Researcher: The target is a YolD-like family protein from Paenibacillus, possibly a single domain of it. The site is mostly helical, with some strand and loop residues alongside.

Target sequence: MFNRTCEPSAMINSTMNEAAWTQTSHVLEESLRRHLKVTLHLAGAEPEQEIRGFVTVINTYLEEIKFRAEDEWLWIKFSSIASAHT

Starting nanobody sequence: QLQLVESGGGLVQPGGSLRLSCEASGFSIIDSYTYWYRQAPGKQRELVAFISAFGITGYADSVKGRFTISRDNAKNTVYLQMNSLRPEDTAIYYCVTYQFSDSGSSKYWGKGTPVTVSS

A model of the two together, with the target as the first chain:
Amino acid sequence: MFNRTCEPSAMINSTMNEAAWTQTSHVLEESLRRHLKVTLHLAGAEPEQEIRGFVTVINTYLEEIKFRAEDEWLWIKFSSIASAHT
Amino acid sequence: QLQLVESGGGLVQPGGSLRLSCEASGFSIIDSYTYWYRQAPGKQRELVAFISAFGITGYADSVKGRFTISRDNAKNTVYLQMNSLRPEDTAIYYCVTYQFSDSGSSKYWGKGTPVTVSS
Repeated sequence: MFNRTCEPSAMINSTMNEAAWTQTSHVLEESLRRHLKVTLHLAGAEPEQEIRGFVTVINTYLEEIKFRAEDEWLWIKFSSIASAHT
Repeated sequence: QLQLVESGGGLVQPGGSLRLSCEASGFSIIDSYTYWYRQAPGKQRELVAFISAFGITGYADSVKGRFTISRDNAKNTVYLQMNSLRPEDTAIYYCVTYQFSDSGSSKYWGKGTPVTVSS
């Protein structure tokens, strides 16, 4: 279950907490490690936007993942990911 | 005898830099998830930065571009490089580490290291 804690810092359009960060990063890493299909919720004006696919690269230098969706490869910045689940 | 020990805090002038360290003892930081929090007197604790087991990072908007979280697995230590410090960065800084297991996660807190940014 995803839980949120409101923080007083200047956060983008959503509440961020340690549980949300921990769950999101764990799901991304399990997708890469175990080849699990996952759903990403992308941040921005469209919080209902979801994509399903596989994490194929985690690039910590560029702060992005490479994601294989149905028919395309996507480069997604860490900051664009609001949440993830299997 | 699991411990997290923060160090590197102190008094610094605005615009200065500090490097905080969070060293783990009794467990490995390699597969853990680490956060830096800060709390100023009379204010709520706030998340500053995050680093995952694979090195995914996140930052509070108030510190993006000024703070960098990193990990040195050989030293079992997570760092917070703080540049361009401002008086509003004055707080006690805490590192927090999660360890995942089959039955859930364990959370460990350090005792905190004070940072004062003042002329």

Modeller: Every structure and binding outcome here is a computational prediction, with no experimental measurement behind it. Numbering runs sequentially along each chain and follows no antibody scheme. The starting design is the current lead, and it has no reliable pose, so its contacts are unknown.

Researcher: Tyr35Val puts a small branched side chain in the binder's CDR1. Is that a predicted improvement or a regression?

Modeller: A regression. The mutant has no dependable pose either, so contacts cannot explain it.

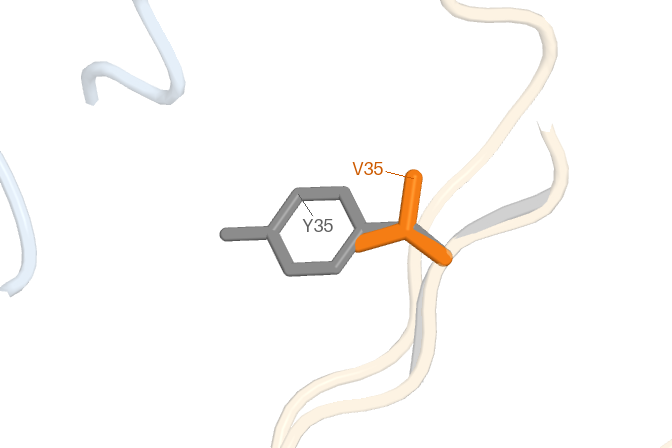
Tyr35Val, with the old side chain gray and the new one orange; target residues, blue in close-ups, are too distant to be drawn here. Dashes in these pictures mark polar contacts in a single prediction; the text goes by what most predictions agree on, which may be fewer bonds.

Researcher: Does Phe100Arg, trading a CDR3 ring for a positive charge, outperform the current lead?

Modeller: No, it is predicted to underperform, and where the arginine sits is uncertain.

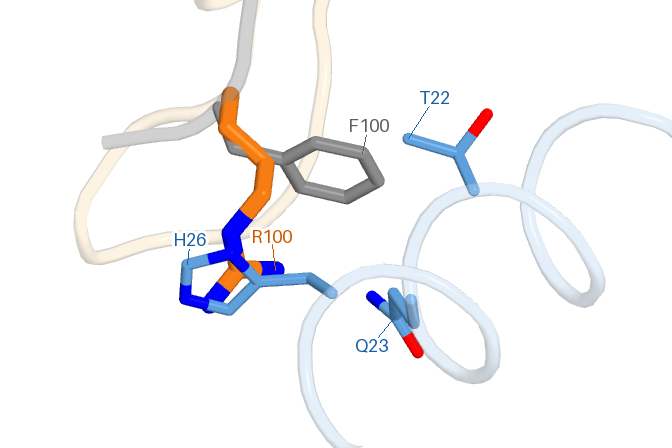
Phe100Arg, with target Thr22, Gln23 and His26.

Researcher: Phe54Leu+Lys107Tyr removes a ring from CDR2 and adds one to CDR3. Is it a poorer binder?

Modeller: Yes, poorer in the predictions. There is no trustworthy pose, and either change could be responsible.

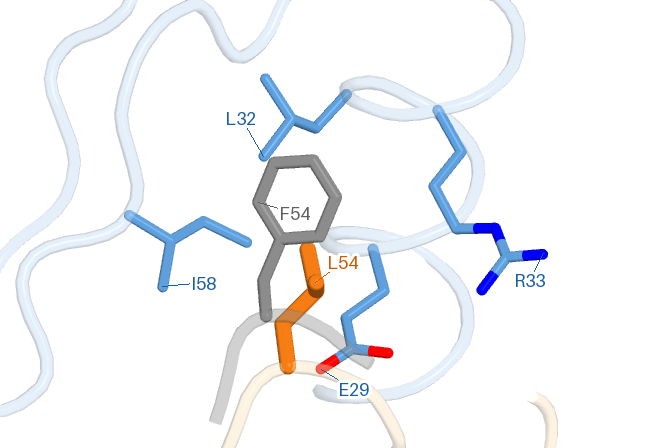
Phe54Leu, with target Glu29, Leu32, Arg33 and Ile58.

Researcher: Is Tyr33Leu+Ala53His, spanning CDR1 and CDR2, a better binder than the current lead?

Modeller: No, it is modelled as poorer, with no settled placement to suggest why.

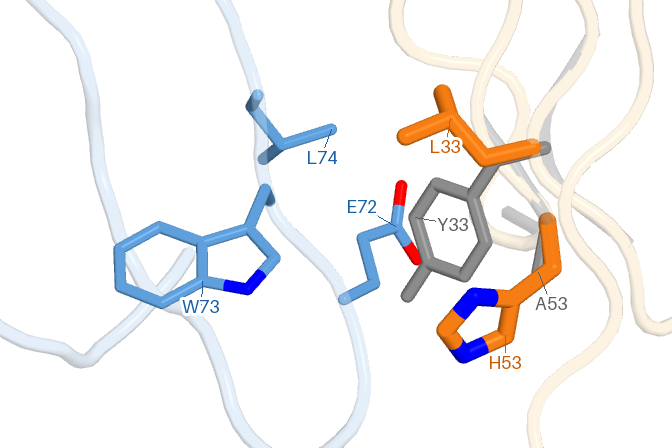
Tyr33Leu+Ala53His, with target Glu72, Trp73 and Leu74.

Researcher: Phe50Tyr adds a hydroxyl to a CDR2 ring. Improvement or regression?

Modeller: A predicted regression. Burying an unpaired hydroxyl can be costly, but without a firm pose that is only a guess.

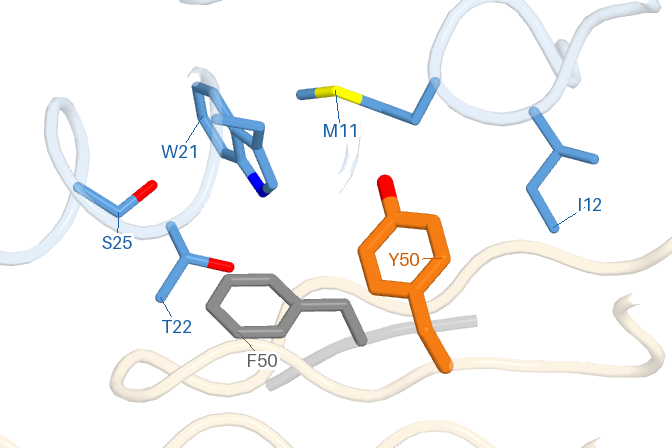
Phe50Tyr, with target residues including Trp21, Thr22 and Ser25.

Researcher: Does Tyr35Glu, placing an acid in CDR1, outperform the current lead?

Modeller: No, it is computed to underperform, and its pose is unresolved. Valine and glutamate both lose here, which suggests that the tyrosine supplies something useful.

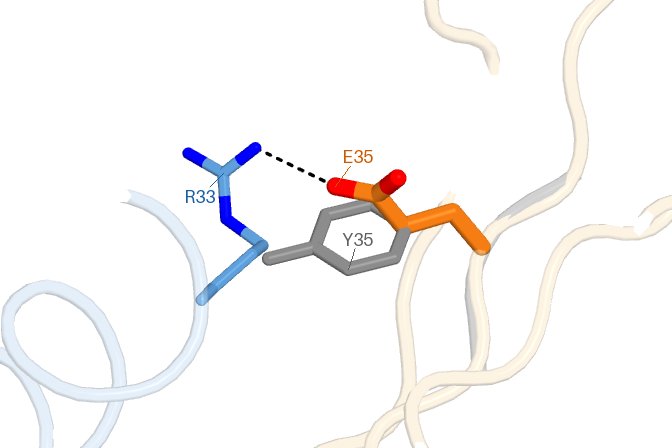
Tyr35Glu, with target Arg33.

Researcher: Is Phe100Leu+Lys107His, with both changes in CDR3, a poorer binder?

Modeller: Yes, it is expected to be poorer. No reliable contacts help to separate the two changes.

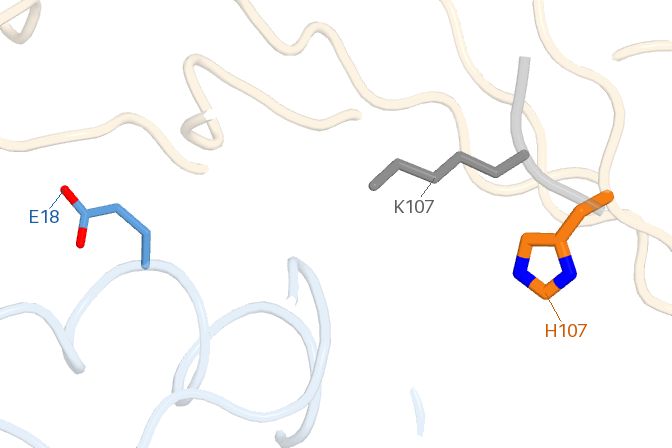
Lys107His, with target Glu18.

Researcher: Tyr35Arg+Phe50Tyr pairs a positive charge in CDR1 with that CDR2 hydroxyl. Is it a better binder?

Modeller: No, it is predicted to be poorer, again with an uncertain placement. Phe50Tyr loses by itself, so the arginine's share is unclear.

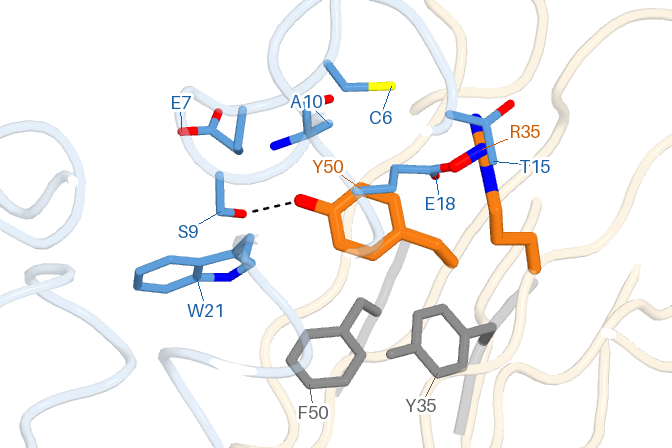
Tyr35Arg+Phe50Tyr, with target residues including Thr15, Glu18 and Trp21.

Researcher: Is Tyr33Pro+Ile56Thr, in CDR1 and CDR2, an improvement or a regression?

Modeller: A modelled regression. Proline restricts the backbone and threonine offers less hydrophobic surface, but no convincing pose supports either explanation.

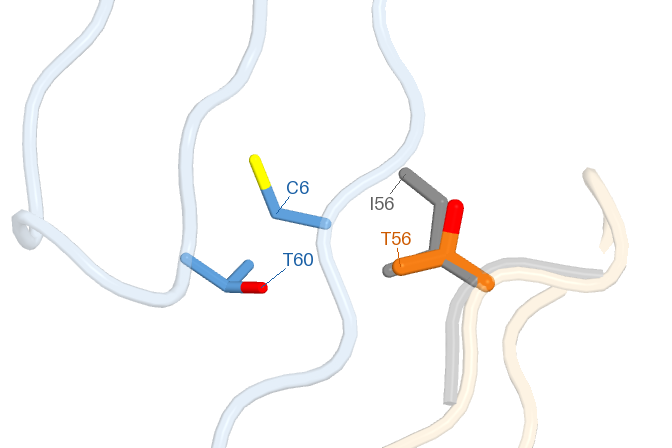
Ile56Thr, with target Cys6 and Thr60.

Researcher: Phe54Leu+Tyr98Arg replaces rings in CDR2 and CDR3. Does it outperform the current lead?

Modeller: Yes, by a large predicted margin, and it becomes the current lead. A well-defined pose appears. Binder Leu54 rests against target Glu29 and Arg33, with its backbone hydrogen bonding to Glu29, while binder Arg98 forms a salt bridge with target Glu18. That charge pairing plausibly helps to anchor the nanobody, though neither change is tested alone.

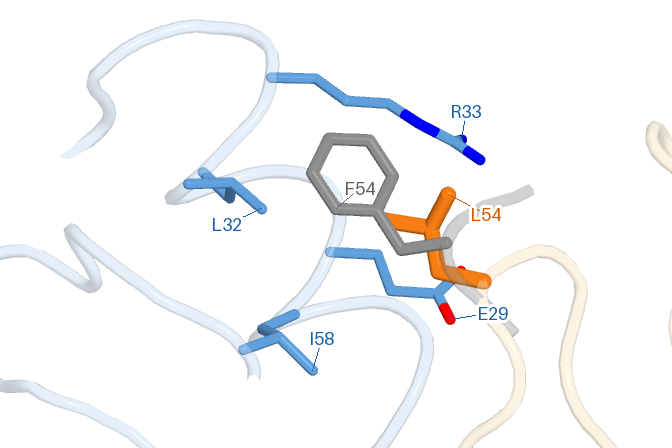
Phe54Leu, with target Glu29, Leu32, Arg33 and Ile58.

Researcher: In CDR3, Lys107 lies against target Glu18 and makes a salt bridge with it. Is Lys107Tyr a poorer binder?

Modeller: Yes, far poorer by prediction, and the pose becomes unreliable. Neutral tyrosine cannot keep the salt bridge, so the positive charge probably matters even with binder Arg98 present.

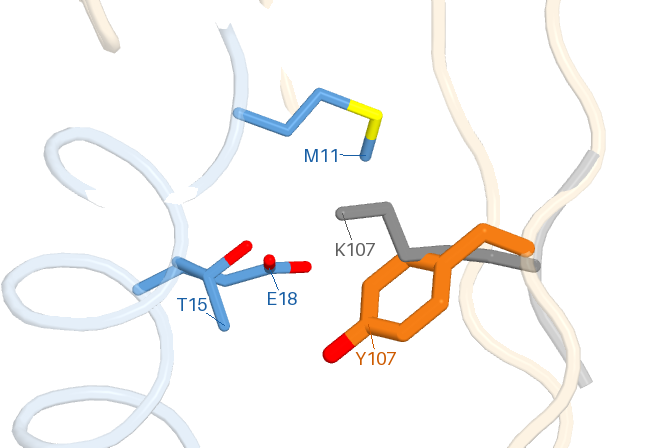
Lys107Tyr, with target Met11, Thr15 and Glu18.

Researcher: Binder Tyr33 contacts target Thr22, Ser25, His26 and Glu29, hydrogen bonding to Glu29 and the His26 backbone. Tyr59 in CDR2 only grazes target Trp21. Is Tyr33Ile+Tyr59Asn a better binder?

Modeller: No, it is computed to be far poorer, with no clear pose. Isoleucine lacks both the ring and the hydroxyl, making position 33 the likelier cause, although the changes are not separated.

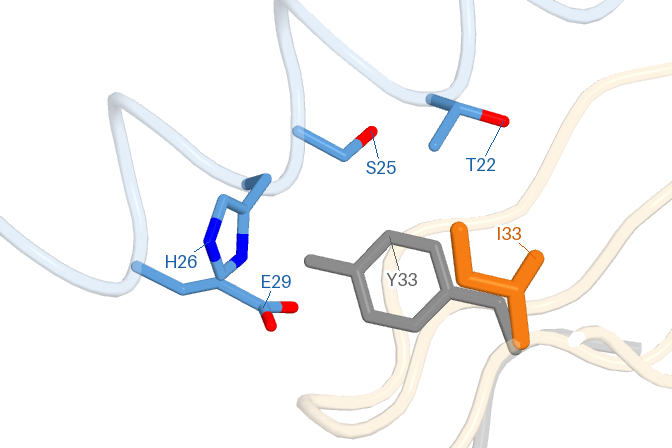
Tyr33Ile, with target Thr22, Ser25, His26 and Glu29.

Researcher: Leu54Tyr+Lys107Tyr alters the binder leucine beside target Glu29 and Arg33, and the lysine paired with target Glu18. Improvement or regression?

Modeller: A predicted regression, with a shifted pose. Binder Tyr54 keeps the contacts with target Glu29 and meets Leu32 in place of Arg33, while binder Tyr107 lies against target Pro8. The lysine's salt bridge is gone, as is the hydrogen bond from binder Tyr35 to target Thr22. The new contacts apparently fail to compensate.

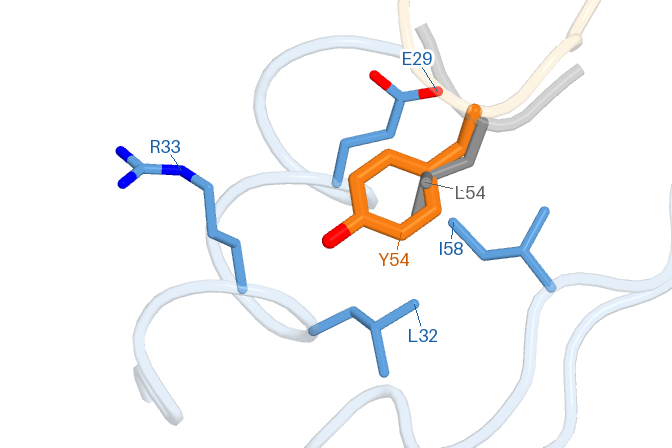
Leu54Tyr, with target Glu29, Leu32, Arg33 and Ile58.

Researcher: Binder Ile56 nestles among target Ser25, Leu28, Ile58 and Phe78, and binder Arg98 pairs with target Glu18. Does Ile56Asn+Arg98His outperform the current lead?

Modeller: No, it is expected to underperform badly, and it has no dependable placement. Asparagine brings a polar amide to a largely greasy patch, and histidine is mostly uncharged at neutral pH. Either could account for the loss.

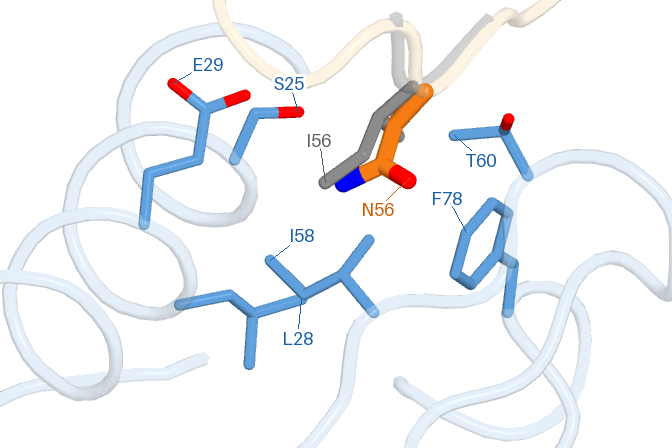
Ile56Asn, with target residues including Ser25, Leu28, Ile58 and Phe78.

Researcher: Binder Ala53 just brushes target Glu29 and Arg33, while binder Phe100 sits against target Thr22 and His26. Is Ala53Leu+Phe100Leu a poorer binder?

Modeller: No, it is predicted to bind better, and both changes join the current lead. Binder Leu53 still only brushes the same residues, and Leu100 has no consistent target contact. The pose moves, bringing binder Leu47 onto target Met16 and binder Leu54 onto target Ile58. Binder Tyr33 loses its packing with target Ser25 and His26, and its hydrogen bond switches from the His26 backbone to the side chain. The changed residues' own contacts do not explain the gain, which may come from this repositioning.

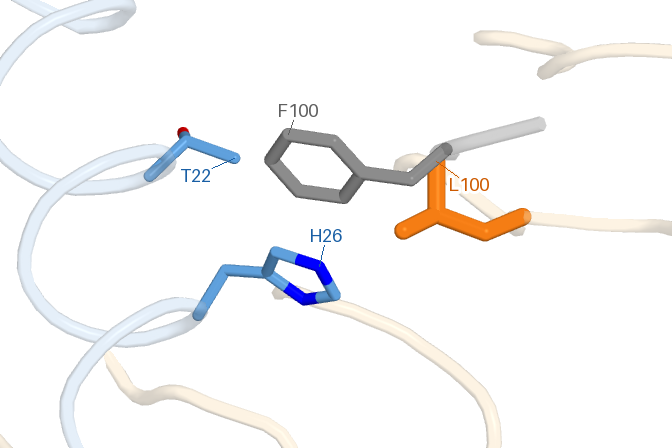
Phe100Leu, with target Thr22 and His26.

Researcher: Binder Tyr33 now contacts target Thr22 and His26, and binder Leu54 contacts target Glu29 and Ile58. Is Tyr33Glu+Leu54Lys a better binder?

Modeller: No, it is modelled as far poorer and lacks a credible pose. Both changes put charges where uncharged side chains were packed, and stripping water from them may cost more than any new pairing repays.

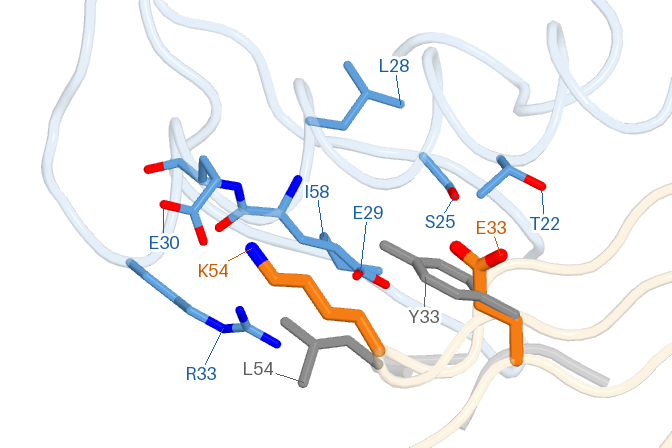
Tyr33Glu+Leu54Lys, with target residues including Thr22, Glu29, Arg33 and Ile58.

Researcher: Gly58 in CDR2 makes only glancing contact with target Met16 and Trp21. Is Gly58Glu an improvement or a regression?

Modeller: A large predicted regression, leaving the pose undefined. A carboxylate probably finds no favorable partner beside those nonpolar side chains.

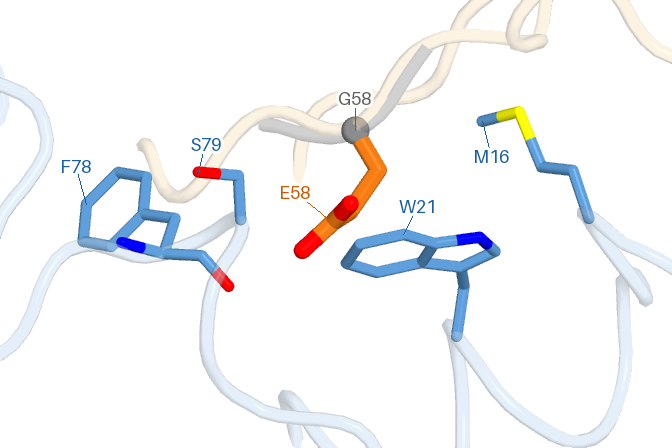
Gly58Glu, with target Met16, Trp21, Phe78 and Ser79.

Researcher: Binder Gly55 skims target Glu29, Thr60 and Phe78, and binder Tyr59 hardly reaches target Met16 and Glu63. Does Gly55Leu+Tyr59Trp outperform the current lead?

Modeller: No, its computed binding is far worse, with no firm pose. The added bulk may crowd the interface, or CDR2 may need glycine's backbone freedom at position 55. Such faint contacts cannot settle it.

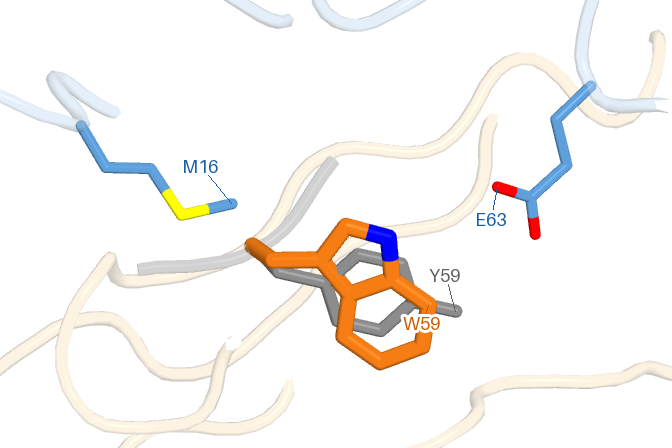
Tyr59Trp, with target Met16 and Glu63.

Researcher: Gly58Arg replaces the binder glycine that lightly touches target Met16 and Trp21. Is it a poorer binder?

Modeller: No, it is predicted to be far better and becomes the current lead. Binder Arg58 lies against target Trp21 and Phe78 and hydrogen bonds to the backbone of target Phe78 and Ile81. Arginine can lie along aromatic rings and donate hydrogen bonds to backbone carbonyls, whereas glutamate's carboxylate cannot donate, which may explain their opposite outcomes.

The pose also shifts. Binder Gln44 reaches target Met11, binder Leu47 leaves target Met16 for packing and a backbone hydrogen bond with Ser14, and binder Tyr33 loses its bond to target His26.

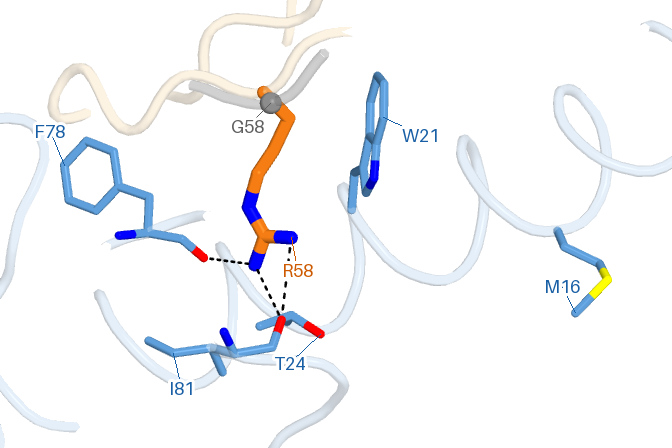
Gly58Arg, with target Met16, Trp21, Thr24, Phe78 and Ile81.

Researcher: Which design is best overall?

Modeller: The one carrying Ala53Leu+Phe54Leu+Gly58Arg+Tyr98Arg+Phe100Leu. It is predicted to bind far better than the start, and its interface is modelled with confidence.

Final sequence: QLQLVESGGGLVQPGGSLRLSCEASGFSIIDSYTYWYRQAPGKQRELVAFISLLGITRYADSVKGRFTISRDNAKNTVYLQMNSLRPEDTAIYYCVTRQLSDSGSSKYWGKGTPVTVSS

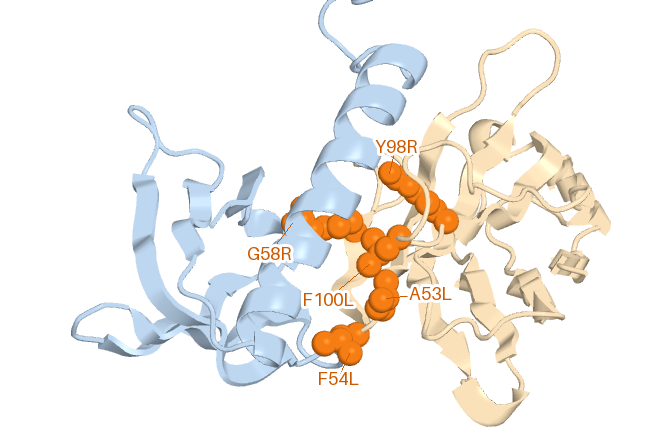
The final complex, with the target pale blue, the binder pale orange and side chains that differ from the start as orange spheres.

Researcher: What does this target want from a binder?

Modeller: The predictions favor a CDR2 that combines packing with hydrogen bonds. Arginine at binder position 58 suits target Trp21, Phe78 and the nearby backbone. Binder Phe50 covers target Trp21, Thr22 and Ser25, and the aliphatic Leu54 and Ile56 meet the patch around target Ile58. Target Glu29 takes hydrogen bonds from binder Ser52 and the backbones of Leu53 and Leu54.

They also favor positive charge near target Glu18. Binder Lys107 makes that salt bridge in the final model, supported by a hydrogen bond from framework Tyr37. Binder Arg98 makes one when introduced, though it is not among the final contacts. Tyrosines at binder positions 33 and 35 engage target Thr22, and framework Gln44 and Leu47 extend the interface to target Met11 and Ser14.

The predictions disfavor an acid at binder position 58, tyrosine at 50 or 107, and the replacements tried for Tyr35. On the weaker evidence of paired changes, they also disfavor losing binder Tyr33, making 54 charged or 56 polar, and adding bulk at 55 and 59.